# Substitutions in a minibinder against Anaerolineae DinB

The target was the damage-inducible protein DinB from Anaerolineae, possibly a single domain of it.

Target sequence: MSIDYFQTLVDYNFGENRKVWDECVMRLSDEQFMHDSGYSHGSIHAEVVHMMSGDWWWISRAQGKSPQQGLKAADYPTREITRAKWDEIEAEVRGFVDGLDDAGLAAPVQYTNPRGEVIDNHVWRILLHLCNHGLIHRAEILAIAAPMGGNTFDLSMMRYLYGGRY

Starting 78-residue minibinder: GDEAVEFLVELAKKHLGTSPEEARARLEKITSPGRRAAVLVVLRTIAETAGHPDLKKFYVIAIPQLALLVVMDDDELN

The predicted pose of the binder on its target:
């Protein structure tokens, strides 16, 4: 397993996050952003805070920390506050990945989950969980936004990397 | 679509060491629409990169990514 493949995957994860943010989330009115859809985490506000929380959650675990609670939507009440914090977390994830080599990618990590269980994992699995979590919730945001007339698009890694030329 | 299902069946034969029926059963246990959408996106990456030697790196990573999507614990997202 090669670090340059993971650098590409992480770049797609955050690049697509920013595209969803810029082309969908920021185009919503405050009312649309806060509207409880009744699906998944309810509002797009709750969804983006949950996505940000997942990035923080998995990068904390990759560094041997054991977070016991996620970030809370009430602490990030606006898009501006959320984006600013998410930029900090993204920089932390990208900095961590930039400092890895193939050995670091394969390294074991240990953390305690909220049920008190000690989990033995590996850096590469954690990074895949982070990227998978982002993909799931990008899809949910677009699904919530579409009925409200929100802008949507195809969540394709190959389209992101190469446009229509692959 | 039907192409995605067919590709998953072939992948299950090759990498999960299971029958096509078992592969379908595992995917059907995924009830979240967002998680199902993510599975389809990763399956599309596998399909688009298969048979292209210069794109093999994406196919190699997509396999464990898909496996983790199937076993990802929703409670671990907090």
């Amino acid at each position: 397993m090669s670090i340059d493949y993971f650098q590409t995957l992480v770049d797609y994860n955050f690049g697509e996050n920013r595209k969803v943010w810029d082309e969908c989330v920021m185009r919503l009115s405050d009312e649309q952003f806060m509207h409880d859809s009744g699906y998944s985490h309810g509002s797009i506000h709750a969804e983006v805070v949950h996505m940000m929380s997942g990035d923080w959650w998995w990068i904390s675990r990759a560094q041997g920390k054991s977070p016991q609670q996620g970030l809370k939507a009430a602490d990030y009440p606006t898009r501006e506050i959320t984006r600013a914090k998410w930029d900090e977390i993204e920089a932390e994830v990208r900095g961590f990945v930039d400092g890895l080599d193939d050995a670091g990618l394969a390294a074991p990590v240990q953390y305690t989950n909220p049920r008190g269980e000690v989990i033995d994992n590996h850096v590469w699995r954690i990074l895949l969980h982070l990227c998978n979590h982002g993909l799931i919730h990008r899809a949910e945001i677009l699904a919530i936004a579409a009925p409200m007339g929100g802008n949507t698009f195809d969540l394709s890694m190959m389209r992101y990397l190469y446009g229509g030329r692959y | 679509g039907d192409e995605a299902v067919e590709f998953l069946v072939e992948l299950a034969k090759k990498h999960l060491g299971t029958s096509p029926e078992e592969a379908r059963a595992r995917l059907e246990k995924i009830t979240s629409p967002g998680r199902r959408a993510a599975v389809l996106v990763v399956l599309r990456t596998i399909a688009e990169t298969a048979g292209h030697p210069d794109l093999k790196k994406f196919y190699v990573i997509a396999i464990p990514q898909l496996a983790l999507l199937v076993v990802m614990d929703d409670d671990e997202l907090n």

The site was largely helical. It ran from a hydrophobic patch around target Tyr5, Leu9 and Met158, past His129 and Asn132, to Leu135, Ile136 and the loop residue Tyr39. The binder covered it with helices 3 and 4 and its C-terminal tail. Every structure and outcome described here was computed, and none was measured. All substitutions were made in the binder, each candidate starting from the running best.

## Candidate 1: P33I

P33I increased predicted affinity over the starting design. At the beginning of helix 3, proline had rested against target Tyr39. Isoleucine kept that contact and added a backbone hydrogen bond to the same residue. Unlike proline, it has an amide hydrogen and a less constrained backbone, either of which may have helped. P33I was carried forward.

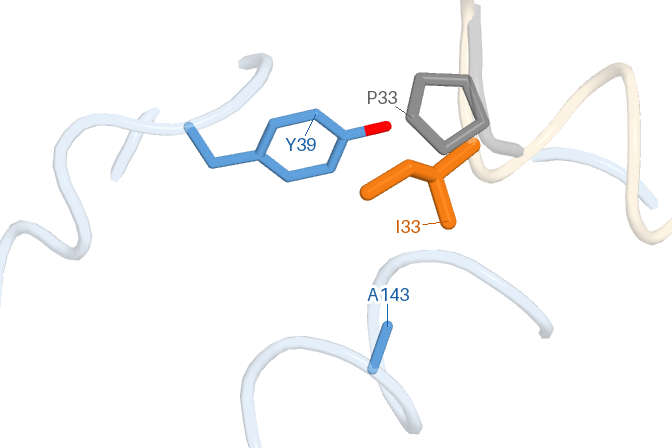
P33I near target Tyr39 and Ala143, with the old side chain gray, the new one orange and target residues blue. Throughout, dashed lines are the polar contacts of just the one model drawn; the text goes by what most predictions agree on, which may be fewer bonds.

## Candidate 2: L8F

With L8F, the design outperformed the running best in silico. Neither residue at this helix 1 position made steady contact with the target, and a hydrogen bond from binder Ser32 to target Glu140 was lost. The contacts did not explain the gain, though the larger ring may have improved the binder's own packing. L8F was kept.

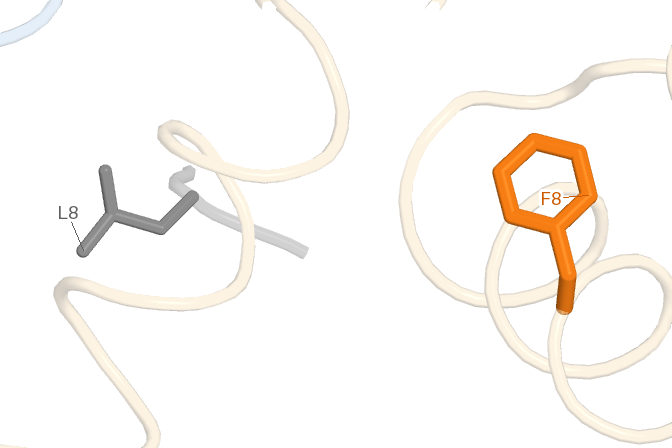
L8F, with the old binder laid onto the new pose and no target residue close enough to draw.

## Candidate 3: T45S

Predicted affinity decreased sharply with T45S. Both side chains only grazed target Met157 from helix 3, but binder Ile61 lost its contacts with target Leu9 and Leu128. Threonine's extra methyl group may have supported the packing that positioned helix 4. Thr45 stayed.

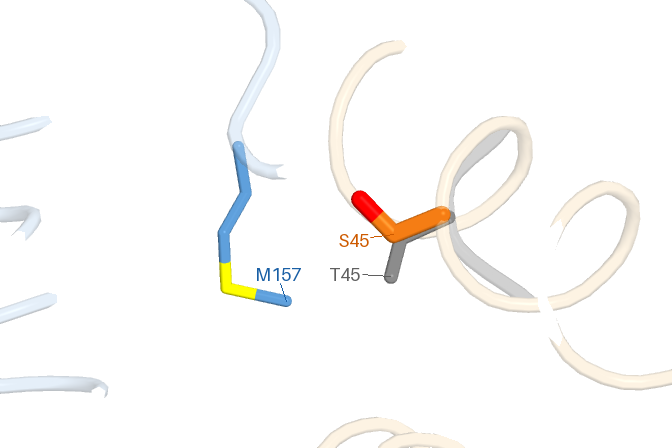
T45S beside target Met157.

## Candidate 4: R35K

R35K was level with the running best by the score. Arginine in helix 3 had lain against target Ile136, which lysine only brushed. Elsewhere, binder Ser32 regained its bond to target Glu140, and binder Leu77 met target His133. One long, positive side chain apparently could stand in for another, but the substitution was not adopted.

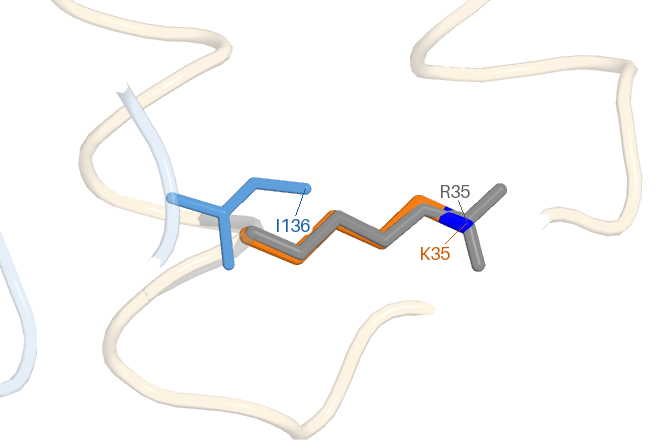
R35K beside target Ile136.

## Candidate 5: R44F

The R44F candidate underperformed in silico. In the running best, this helix 3 arginine sat near the like charge of target Arg159; in the starting design it had also formed a salt bridge with target Asp154. Phenylalanine removed the possible repulsion but found no steady partner. The binder's tail gained contacts, while its Ile61 lost target Leu128. A hydrophobic ring probably suited this charged edge poorly, and Arg44 was retained.

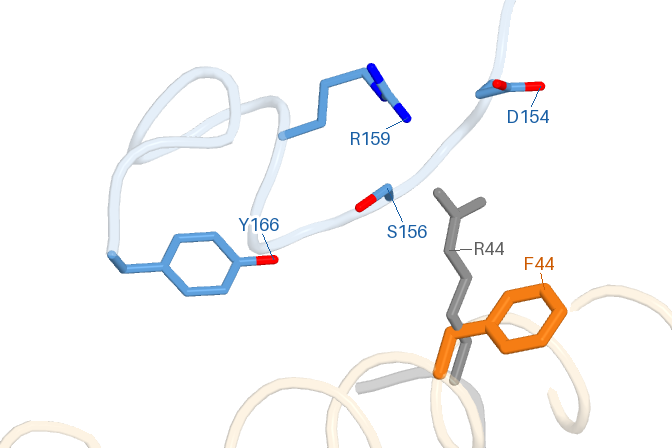
R44F among target Asp154, Ser156, Arg159 and Tyr166.

## Candidate 6: M72V

M72V left predicted affinity essentially unchanged. Methionine had reached from the tail to target His129, whereas the shorter valine made no lasting contact. Binder Glu76 gained a salt bridge to target Arg61, and binder Asn78 a backbone hydrogen bond to target His137, which may have offset the loss. The running best kept Met72.

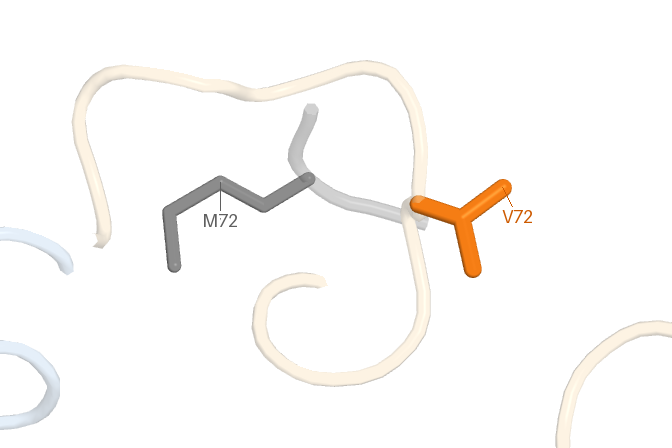
M72V, with the old binder laid onto the new pose and no target residue within drawing range.

## Candidate 7: I33N

I33N was inferior by the score. In the model of the running best, Ile33 only skimmed target Glu140 and Ala143, while asparagine settled against target Tyr39. Asparagine also has an amide hydrogen in its backbone, so isoleucine's earlier advantage over proline may have depended on its branched hydrophobic side chain as well. Ile33 remained.

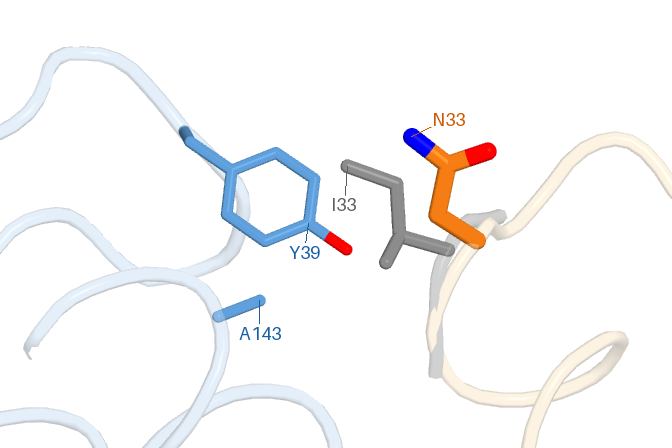
I33N near target Tyr39 and Ala143.

## Candidate 8: L55I+L77Y

Together, L55I+L77Y caused a large decrease in predicted affinity. Leu55, in the loop before helix 4, had touched target Met158 and Tyr162, and isoleucine kept only Tyr162. In the tail, tyrosine lay against target Trp57 and His133 but lacked Leu77's backbone hydrogen bond to target His50. Binder Ile61 also lost target Leu9 and Leu128, and binder Met72 lost target His129. The effects of the two substitutions could not be separated, and both were dropped.

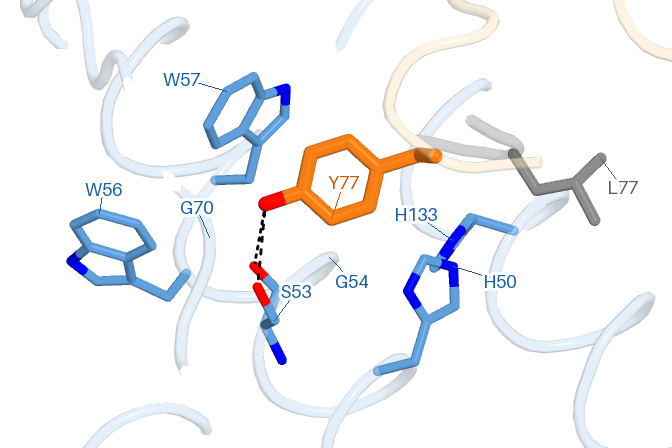
L77Y among target His50, Ser53, Gly54, Trp56, Trp57, Gly70 and His133.

## Candidate 9: L77F

L77F performed about as well as the running best in silico. The backbone hydrogen bond to target His50 survived, joined by others to target His133 and His137, to no net benefit. An aromatic ring was thus tolerated here, suggesting that the previous loss came from L55I, the tyrosine hydroxyl or their combination. Leu77 was left in place.

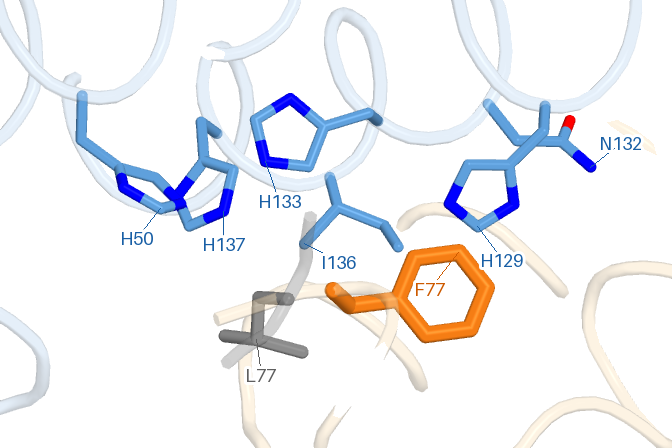
L77F with target His50, His129, Asn132, His133, Ile136 and His137.

## Candidate 10: L69Q

By the score, L69Q was far inferior. Leucine in helix 4 had nestled against target Asn132 and Ile136; with glutamine, the complex could not be modelled reliably. A polar amide was probably a poor replacement for a compact hydrophobic group beside Ile136. It was discarded.

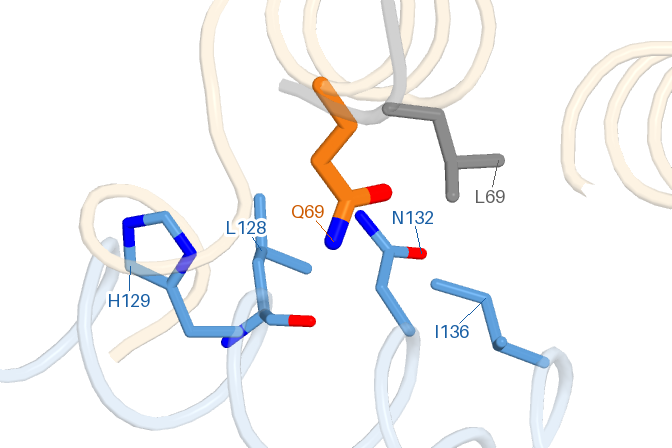
L69Q laid onto the earlier design's pose, near target Leu128, His129, Asn132 and Ile136.

## Candidate 11: L68E+E76M

Predicted affinity increased with L68E+E76M. Glutamate in helix 4 preserved leucine's contacts with target Leu128 and His129 and added hydrogen bonds to target His129 and Asn132. In the tail, Glu76 had scarcely reached target His50, whereas methionine lay against target Trp58 and His129.

Elsewhere, binder Lys57 gained a salt bridge to target Asp4, binder Gln65 came to rest against target Asn132, and binder Met72 shifted from target His129 to Ile136. Binder Ile61 and Pro64 lost target Leu128. Both new side chains plausibly suited their surroundings, a carboxylate by hydrogen-bond donors and a thioether by aromatic rings, but neither could be credited alone. Both were carried forward.

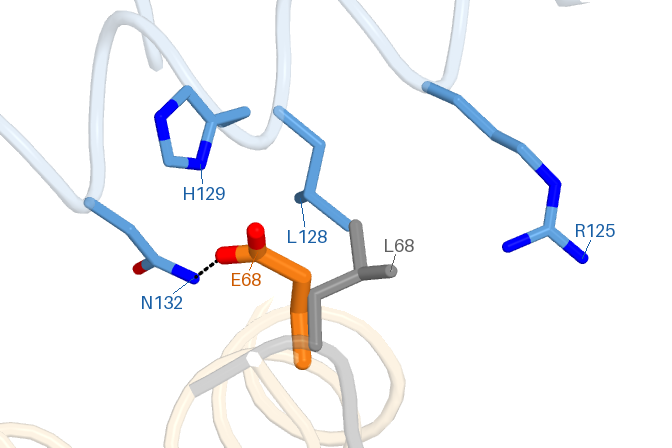
L68E with target Arg125, Leu128, His129 and Asn132.

## Candidate 12: R35Q+K57R

The pair R35Q+K57R underperformed by a wide margin in silico. Arg35 had only lightly touched target Ile136. Lys57, in helix 4, had formed the salt bridge to target Asp4, leaned on target Tyr5 and Thr8, and hydrogen-bonded to Thr8. The variant gave no dependable pose. Losing the charge at 35 or adding a bulkier head group at 57 could have been responsible, and neither substitution was kept.

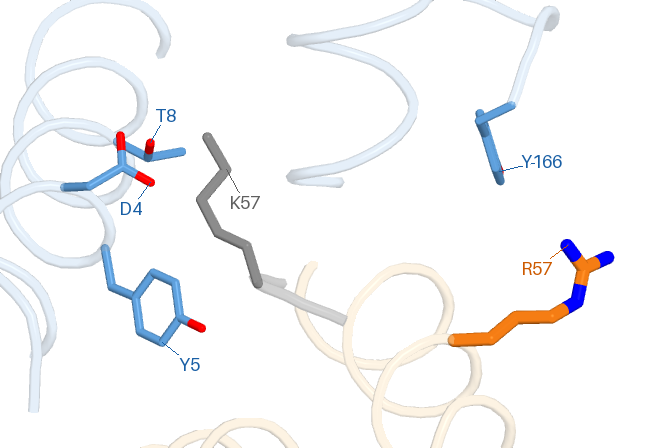
K57R laid onto the earlier design's pose, near target Asp4, Tyr5, Thr8 and Tyr166.

## Candidate 13: R35I

R35I decreased predicted affinity steeply. The binder's placement became uncertain, which arginine's marginal contact with target Ile136 did not explain. Since lysine had been tolerated, the position may need positive charge or a long, flexible side chain, perhaps for the binder's own structure. Arg35 stayed.

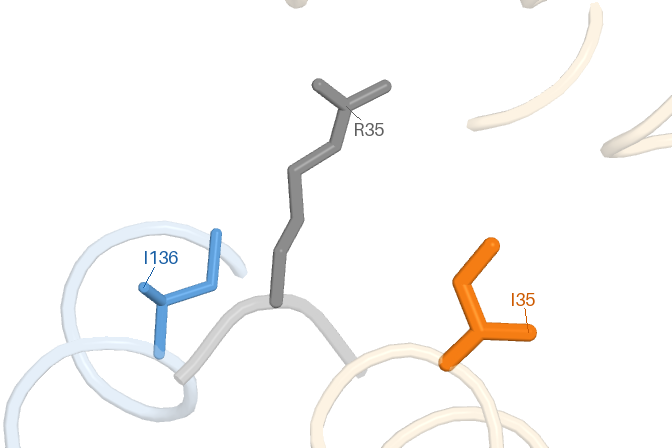
R35I laid onto the earlier design's pose, beside target Ile136.

## Candidate 14: L69M

L69M fell far below the running best by the score. As with glutamine, no trustworthy pose emerged to replace the one with leucine against target Asn132 and Ile136. Methionine is hydrophobic, so polarity alone could not account for both results. Leucine's shorter, branched shape was the likelier requirement, and it was retained.

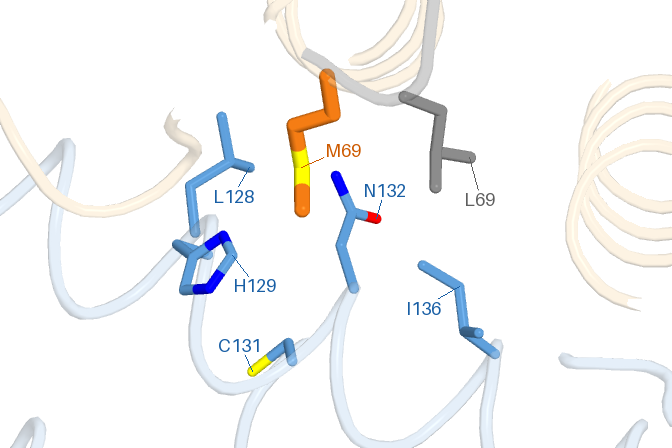
L69M laid onto the earlier design's pose, near target Leu128, His129, Cys131, Asn132 and Ile136.

## Candidate 15: A38L+M76S

A large drop in predicted affinity followed A38L+M76S. Ala38 in helix 3 had fitted against target Leu135 and Ile136, and Met76 against target Trp58 and His129. The variant could not be placed with confidence. Leucine may have crowded a tight spot, serine may have been too small to replace methionine, or both. Neither was adopted.

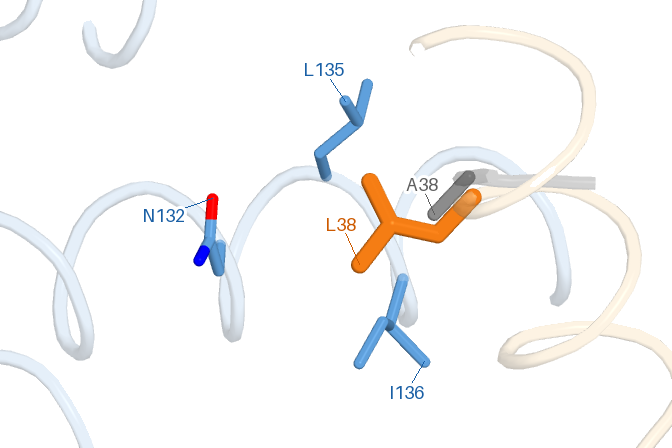
A38L beside target Asn132, Leu135 and Ile136.

## The resulting design

The best design overall was candidate 11, carrying L8F+P33I+L68E+E76M. It was far superior to the starting design by the score, and its interface was predicted with confidence.

Final sequence: GDEAVEFFVELAKKHLGTSPEEARARLEKITSIGRRAAVLVVLRTIAETAGHPDLKKFYVIAIPQLAELVVMDDDMLN

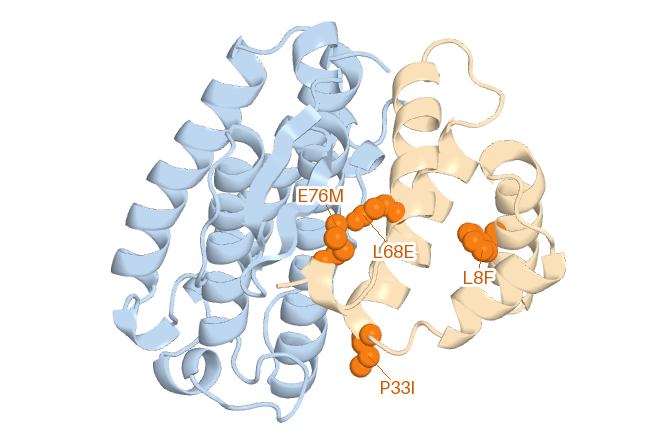
The final complex, with the target pale blue, the binder pale orange and side chains that differ from the start as orange spheres.

## What this target wants from a binder

The predictions favored closely fitting hydrophobic groups around target Leu135 and Ile136: branched leucine at binder position 69, with small Ala38 and Val41 alongside. Over target Tyr5, Leu9 and Met158, binder Leu55, Phe58 and Ile61 carried the interface, though none was varied alone. Isoleucine was preferred at binder position 33, near target Tyr39.

Polar anchors in the best model were binder Gln65 and Glu68 at target Asn132, Lys57 at target Asp4, and Glu48 at target Tyr166. Glu68 was favored as a pair with Met76, which covered target Trp58. Away from the main contacts, the models preferred binder Phe8, Arg44, Thr45 and a long, positive residue at 35. They tolerated valine at 72 and phenylalanine at 77.

The predictions argued against glutamine or methionine at binder position 69, serine at 45, isoleucine at 35, phenylalanine at 44 and asparagine at 33, and against the pairs L55I+L77Y, R35Q+K57R and A38L+M76S. Even conservative substitutions at lightly contacting positions could be costly in these models.